The binder covers a strand-built face of a DUF1330 domain-containing protein from a Candidatus Manganitrophaceae bacterium, along with a neighbouring short helix and loop. The surface mixes aliphatic and aromatic side chains with polar and charged groups. All structures and binding effects described here are computed, and none has been measured.

Target sequence: MKNLLISVIAIFLLGGCAHHKSTHVPTDRLYVVVDVDITDVEKYDRFLALEAPILKKFDSYVAMDIRSEDQKKRYIIVSFPDSETLDKFVKSAEFQKILPLNKESAKSKIFHGHQHGG

Starting binder: SEEERQTMISFLRFAISVLKAILKTGKGLRNAKLLYVISRQALKKLENDGLTPEEVESYKSVLDATESWIEEEEAQ

In silico complex, binder last:
């Protein structure tokens, strides 16, 4: 989009105004993809419900949750401020306390967020 | 790891399928924006490691179309 010195302020903000359409997706965050094969749908949903307030304490949230028609396959995308925050969340007592519920209900694989070994 | 690479390939193929559906229906701007960002990153990592040249070109085409559609939708 054009950002020129001549009429720059109004045109520059119009580019920014496109982000006000209620569909803002921050680009300065770490997005972690969780590939989930679910064996207990109700228990996994309970894990996610308990996880959400914990994520919020770390300025993090589930950005997307895409399910197969039979609900046995799920892709969940979690947004973190950075890799340090992801590491703190994973090691937190609160997350570790609910992790067994995840383990009892699904097999999960993670990529993007842990590729450097944080 | 090989498992991590295969998982990324599976996600990318799925994400491209979802993006194609979004482009056909014209609905799901937030989902398209998120999948676009992650899929570009995944494709960049995989383009020389696990995907055929035909897959790379096909996925780039979908992502280019998605970018154009996002820009069009946000301009409205």
């Amino acid at each position: 989009m054009k950002n020129l010195l001549i009429s720059v302020i109004a045109i520059f903000l119009l580019g920014g105004c496109a982000h006000h359409k209620s569909t803002h997706v921050p680009t300065d965050r770490l997005y972690v993809v969780v590939d989930v094969d679910i064996t207990d749908v109700e228990k996994y949903d309970r894990f996610l419900a308990l996880e959400a307030p914990i994520l919020k304490k770390f300025d993090s949230y589930v950005a997307m949750d895409i399910r197969s028609e039979d609900q046995k396959k799920r892709y969940i995308i979690v947004s973190f401020p950075d890799s340090e925050t992801l590491d703190k969340f994973v090691k937190s007592a609160e997350f570790q306390k609910i992790l067994p519920l995840n383990k009892e209900s699904a097999k999960s694989k993670i990529f993007h967020g842990h590729q450097h070994g944080g | 790891s090989e498992e991590e690479r295969q998982t990324m390939i599976s996600f990318l193929r799925f994400a491209i399928s979802v993006l194609k559906a979004i482009l056909k229906t014209g609905k799901g701007l937030r989902n398209a924006k998120l999948l676009y960002v992650i899929s570009r990153q995944a494709l960049k990592k995989l383009e020389n490691d696990g995907l055929t040249p035909e897959e790379v070109e096909s996925y780039k085409s979908v992502l280019d179309a998605t970018e154009s559609w996002i820009e069009e939708e946000e301009a409205q």

The binder is a three-helix miniprotein of 76 residues that meets the target with its first two helices. Each round edits the template, meaning the best design so far, and is judged against it. Edits always name binder residues.

Round 1. Gain, loss or no change from Leu34→Tyr?

Prediction: essentially no change. Leu34, on helix 2, nestles among target Val25, Tyr31, Ala63, Met64 and Ile77. Tyrosine shifts the pose, giving up Met64 and Ile77 but keeping the others and forming a hydrogen bond to target Tyr61. The new bond may offset the lost packing. The template keeps leucine.

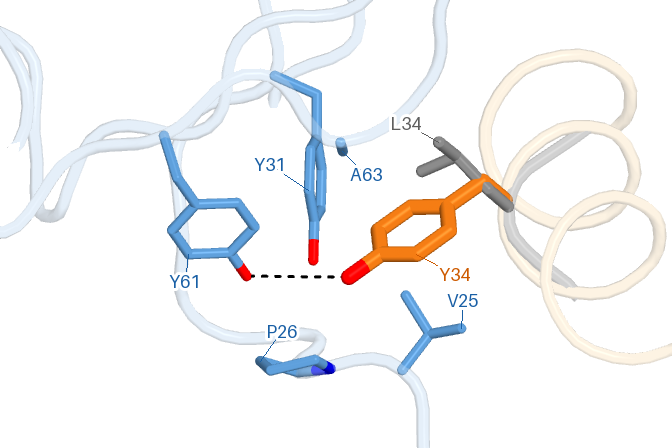
Leu34→Tyr, with the old binder laid onto the new pose, the old side chain in gray, the new in orange, and target Val25, Tyr31, Tyr61 and Ala63 in blue. In every panel, a dashed line is a polar contact in that particular model; the description keeps to bonds found in a majority of the models.

Round 2. Does Leu35→Tyr favour binding or disfavour it?

Prediction: it strongly disfavours it. Leu35, also on helix 2, rests against target Met64 and Ile66. The variant cannot be placed reliably on the target, so its contacts are unknown. A long, rigid ring with a hydroxyl may fit this nonpolar spot poorly. Leucine stays.

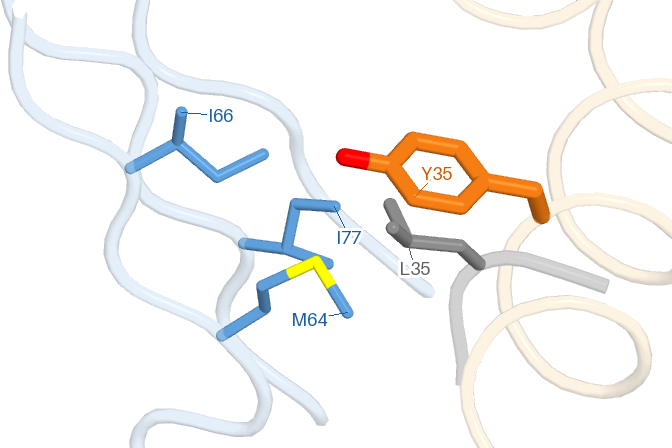
Leu35→Tyr beside target Met64, Ile66 and Ile77.

Round 3. How would you characterise the effect of Phe11→Met + Glu73→Gln on binding?

Prediction: unfavourable, as binding suffers. Phe11, on helix 1, lies against target Val33, Tyr75 and Phe111, while Glu73, on helix 3, has no lasting contact. The variant's position is uncertain. Losing the ring is the likelier cause, since flexible methionine lacks its flat face, but the two edits are not separated. Neither is kept.

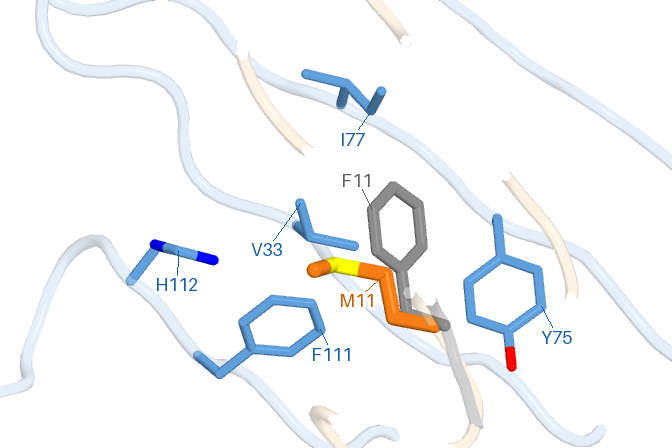
Phe11→Met near target Val33, Tyr75, Ile77 and Phe111, with the variant laid onto the earlier pose.

Round 4. Does the Ile38→Asp + Gln41→Asp variant lose affinity for the target?

Prediction: yes, much affinity is lost. Ile38, on helix 2, fits against target Tyr31, Val33 and Ile77; Gln41, a turn further along, has no steady partner. No dependable binding arrangement emerges. Burying a carboxylate in place of isoleucine is probably costly, though either edit could contribute. Both are dropped.

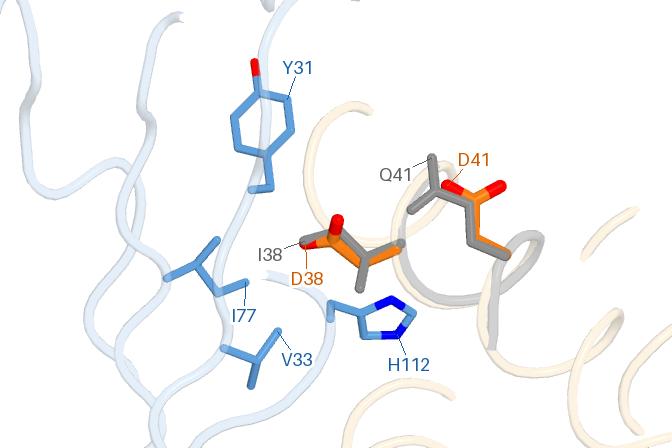
Ile38→Asp + Gln41→Asp near target Tyr31, Val33, Ile77 and His112, with the variant laid onto the earlier pose.

Round 5. Gain, loss or no change from Leu34→Gln?

Prediction: a large loss. Glutamine brings a polar amide to leucine's largely nonpolar site on the target, and the binder no longer settles convincingly. Tyrosine's tolerance here suggests that a polar tip is acceptable when a broad hydrophobic surface comes with it. The template is unchanged.

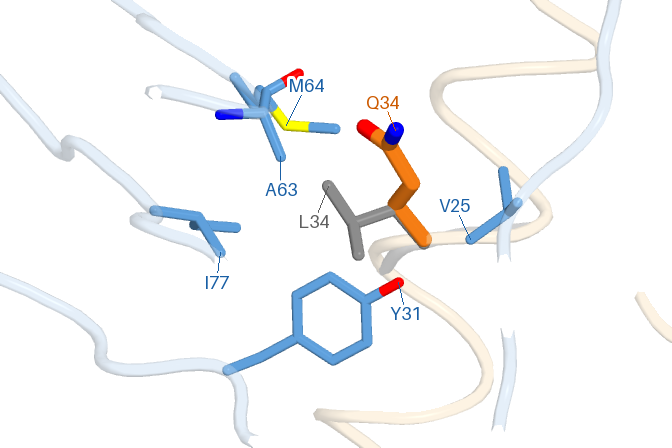
Leu34→Gln near target Val25, Tyr31, Ala63, Met64 and Ile77, with the variant laid onto the earlier pose.

Round 6. Does Phe11→Glu favour binding or disfavour it?

Prediction: it disfavours it heavily. The ring that meets target Val33, Tyr75 and Phe111 gives way to an acid, and the resulting pose is too uncertain to interpret. Glutamate presumably sacrifices aromatic packing while bringing a charge that prefers water. Phenylalanine stays.

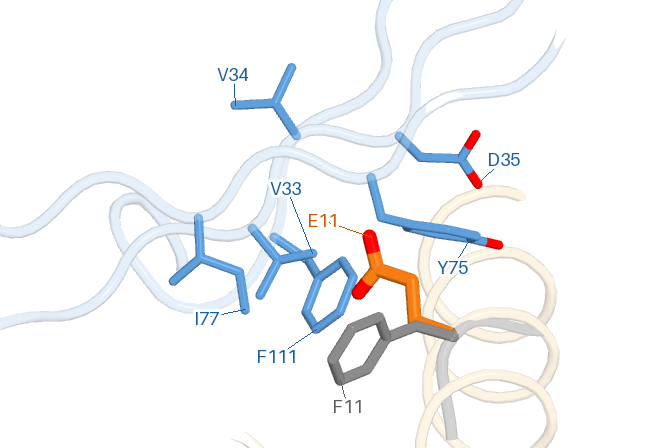
Phe11→Glu near target Val33, Asp35, Tyr75 and Phe111, with the variant laid onto the earlier pose.

Round 7. What is the effect of Leu34→Lys on binding?

Prediction: very unfavourable. Leucine's fit around target Val25, Ala63 and Met64 is replaced by no trustworthy set of contacts. Lysine has a hydrocarbon stem, but it is slender and ends in a charge, so it probably shares glutamine's difficulty in this site. The edit is discarded.

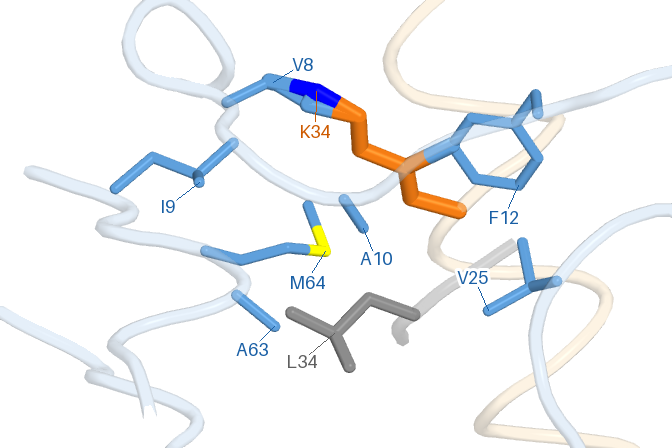
Leu34→Lys with nearby target residues including Val25, Ala63 and Met64.

Round 8. Does the Ser10→Asp + Arg40→Lys variant lose affinity for the target?

Prediction: no, it gains affinity. Ser10, on helix 1, only grazes target Tyr75, and its replacement sits near the like charge of target Asp35. Position 40, on helix 2, has no regular contact before or after. These local contacts do not explain the gain.

The pose shifts, however: binder Glu4 and Ile38 now reach target Phe111, and binder Gln41 forms a hydrogen bond to the backbone of target His114. This reseating may be the benefit, but neither edit can be credited alone. Both enter the template.

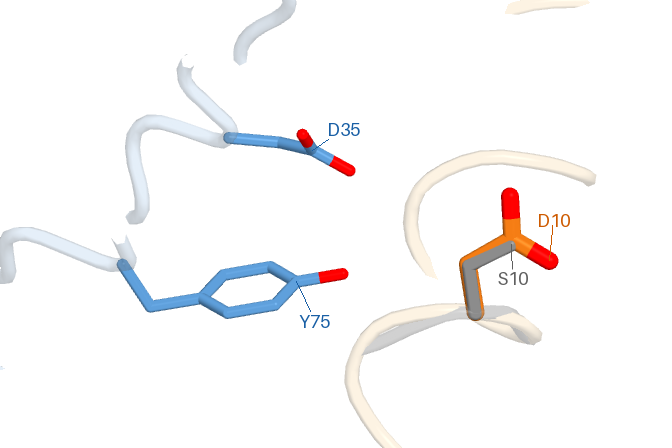
Ser10→Asp near target Asp35 and Tyr75, with the old binder laid onto the new pose.

Round 9. Gain, loss or no change from Lys27→Gln?

Prediction: no appreciable change. Lys27, in the loop between helices 1 and 2, just brushes target Phe12 and Leu13, while glutamine holds no steady contact. So light a touch seems to contribute little. The template retains lysine.

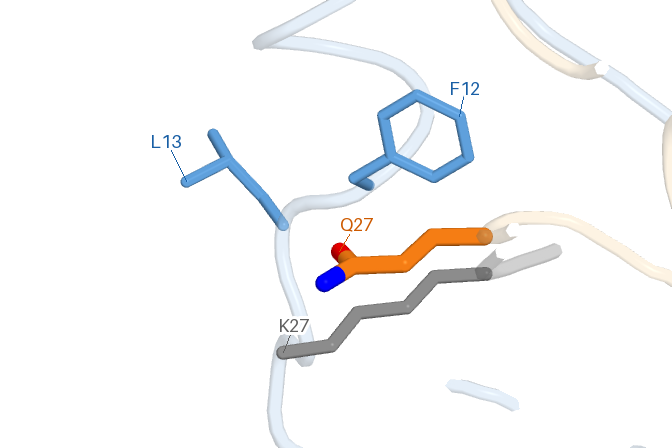
Lys27→Gln near target Phe12 and Leu13.

Round 10. Does Phe14→Tyr + Lys33→His favour binding or disfavour it?

Prediction: it disfavours it. On helix 1, Tyr14 keeps phenylalanine's contacts with target Ile66 and Tyr75, touches target Ser68, and adds hydrogen bonds to the backbone of target Arg67 and Ser68. On helix 2, His33 preserves lysine's contact with target Val25 and its bond to the backbone of target Thr23.

But the binder moves. Its Leu35 gains target Ile66 and its Glu74 bonds to target Thr23, while its Thr7, Ile38 and Gln41 lose their packing against target Lys109, Phe111 and His114, respectively. Those losses may outweigh the new bonds, though which edit is responsible is unresolved. Neither is adopted.

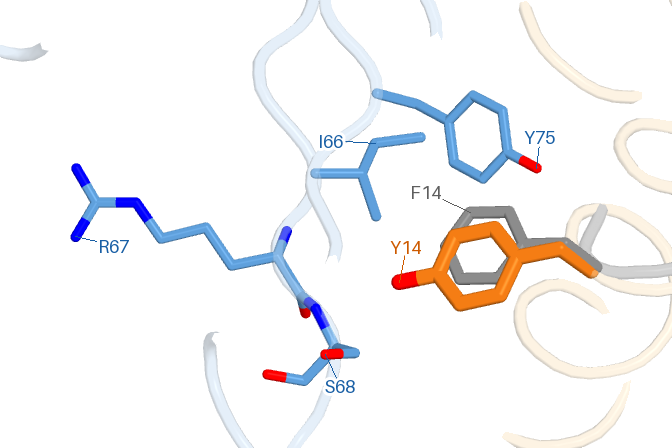
Phe14→Tyr near target Ile66, Arg67, Ser68 and Tyr75, with the old binder laid onto the new pose.

Round 11. How does Thr7→Gln affect binding?

Prediction: unfavourably. Thr7, on helix 1, touches target Lys109. Glutamine reaches both Lys109 and target Phe111, but the pose changes: binder Glu4 and Ile38 leave Phe111, and binder Phe11 leaves target Ile77. Threonine's compact, branched shape may let its neighbours seat better. It stays.

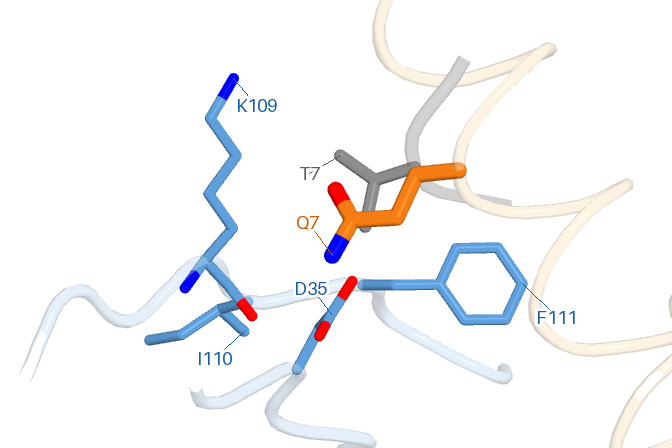
Thr7→Gln near target Asp35, Lys109, Ile110 and Phe111.

Round 12. Does the Val18→Leu variant lose affinity for the target?

Prediction: no, affinity rises. Val18, on helix 1, makes no sustained contact, whereas the longer leucine just reaches target Ile66. That light contact may not be the whole explanation; leucine also generally suits a helix better than valine. Leu18 joins the template.

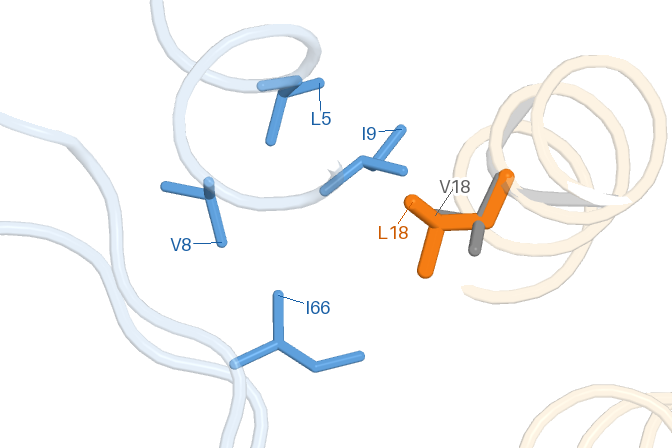
Val18→Leu near target Leu5, Val8, Ile9 and Ile66.

Round 13. Gain, loss or no change from Arg30→Glu?

Prediction: a large loss. Arg30, on helix 2, forms a hydrogen bond to the backbone of target Ala63. Glutamate loses it and merely skims target Thr23, and the pose shifts, bringing binder Thr7 onto target Phe111. Arginine can donate to a backbone carbonyl and glutamate cannot, so the loss probably reflects a missing anchor. Arginine stays.

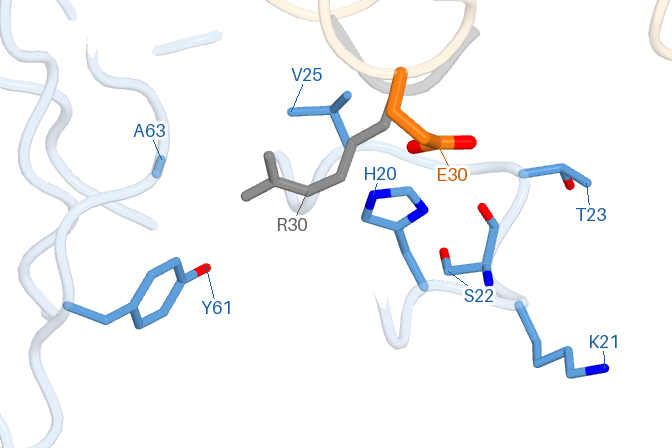
Arg30→Glu near target Ser22, Thr23, Tyr61 and Ala63.

Round 14. Does Phe11→His favour binding or disfavour it?

Prediction: it sharply disfavours it. In this template, Phe11 sits among target Val33, Tyr75, Ile77 and Phe111. With histidine, no credible placement is found. Its ring is smaller and more polar, which suggests that aromatic character alone is insufficient here. The edit is set aside.

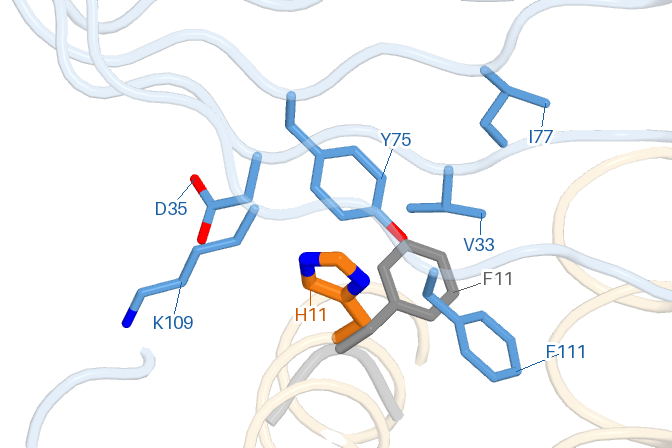
Phe11→His near target Val33, Tyr75, Ile77 and Phe111.

Round 15. How would you characterise the effect of Val37→Leu on binding?

Prediction: highly favourable, as binding improves greatly. Val37, on helix 2, has no consistent contact, but leucine reaches target Thr27, Tyr31 and His114. Binder Thr7, Arg30 and Ile38 also gain contacts with target Phe111, Ser22 and Gly113, respectively, although binder Gln41 loses its bond to the His114 backbone. The extra nonpolar reach appears to fill space that valine leaves empty. Leu37 is carried forward.

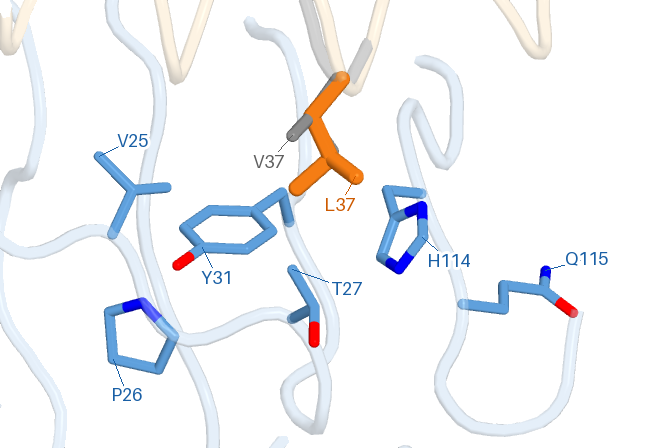
Val37→Leu near target Thr27, Tyr31 and His114.

Round 16. Does the Phe11→Ala variant lose affinity for the target?

Prediction: yes, a great deal. Alanine still touches target Phe111 but gives up target Val33, Tyr75 and Ile77. The pose slips, and binder Glu3, Glu4 and Thr7 lose target Lys109, Phe111 and Asp35, respectively. Since alanine adds no polarity, the site seems to need bulk as well as hydrophobicity. Phe11 remains.

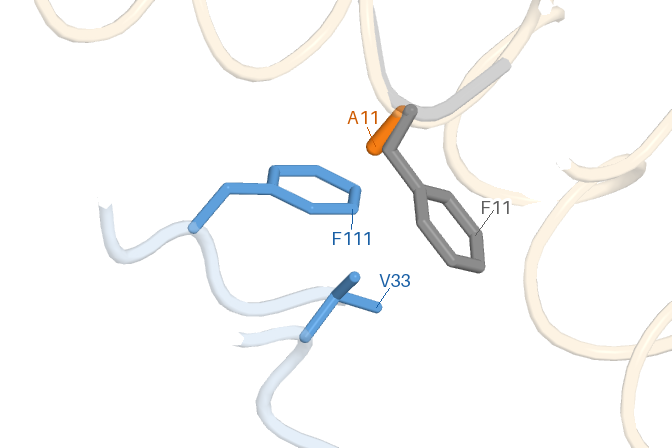
Phe11→Ala near target Val33 and Phe111, with the old binder laid onto the new pose.

Round 17. Gain, loss or no change from Thr7→Asp?

Prediction: a large loss. Thr7 now lies against target Asp35, Lys109 and Phe111. Aspartate keeps Phe111 and forms a salt bridge with Lys109, but also sits close to the negative Asp35. Binder Glu3 loses Lys109, and binder Glu4 and Met8 lose Phe111. As with glutamine, replacing threonine seems to unsettle its neighbours, and charge repulsion may add to the cost. Threonine is retained.

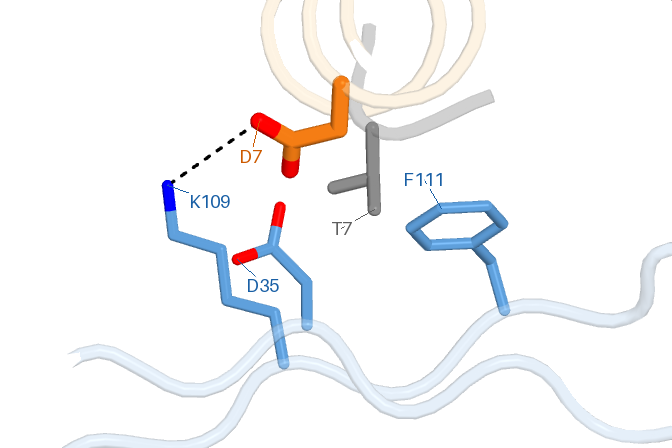
Thr7→Asp near target Asp35, Lys109 and Phe111.

The best design overall comes from round 15 and carries Ser10→Asp + Val18→Leu + Val37→Leu + Arg40→Lys. It is predicted to bind far better than the starting design, and its interface is modelled with confidence.

Final binder: SEEERQTMIDFLRFAISLLKAILKTGKGLRNAKLLYLISKQALKKLENDGLTPEEVESYKSVLDATESWIEEEEAQ

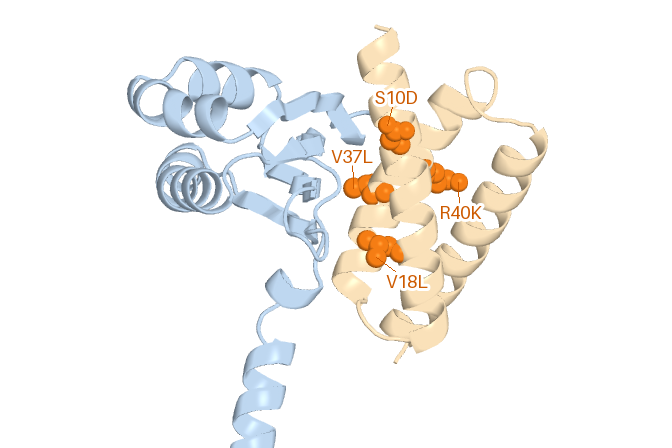
The whole final complex, with the target pale blue, the binder pale orange, and side chains that differ from the start as orange spheres.

The predictions favour a binder that covers this target's nonpolar face with closely fitted hydrophobic side chains. On helix 1, they favour phenylalanine at position 11, against target Val33, Tyr75, Ile77 and Phe111, with compact threonine at 7 and leucine at 18. On helix 2, they favour leucine or tyrosine at 34, leucine at 35, and leucine at 37 to reach target Thr27, Tyr31 and His114. Arginine at 30 supplies a hydrogen bond to the target backbone. Binder Phe14 and Ile38 also look worth keeping, and Asp10 with Lys40 is favoured as a pair, though these positions are tested only in double edits.

The predictions argue against small or polar replacements at binder position 11, glutamine or lysine at 34, tyrosine at 35, glutamine or aspartate at 7, and an acid at 30. An added hydrogen bond or salt bridge is not expected to help when the surrounding packing is lost with it.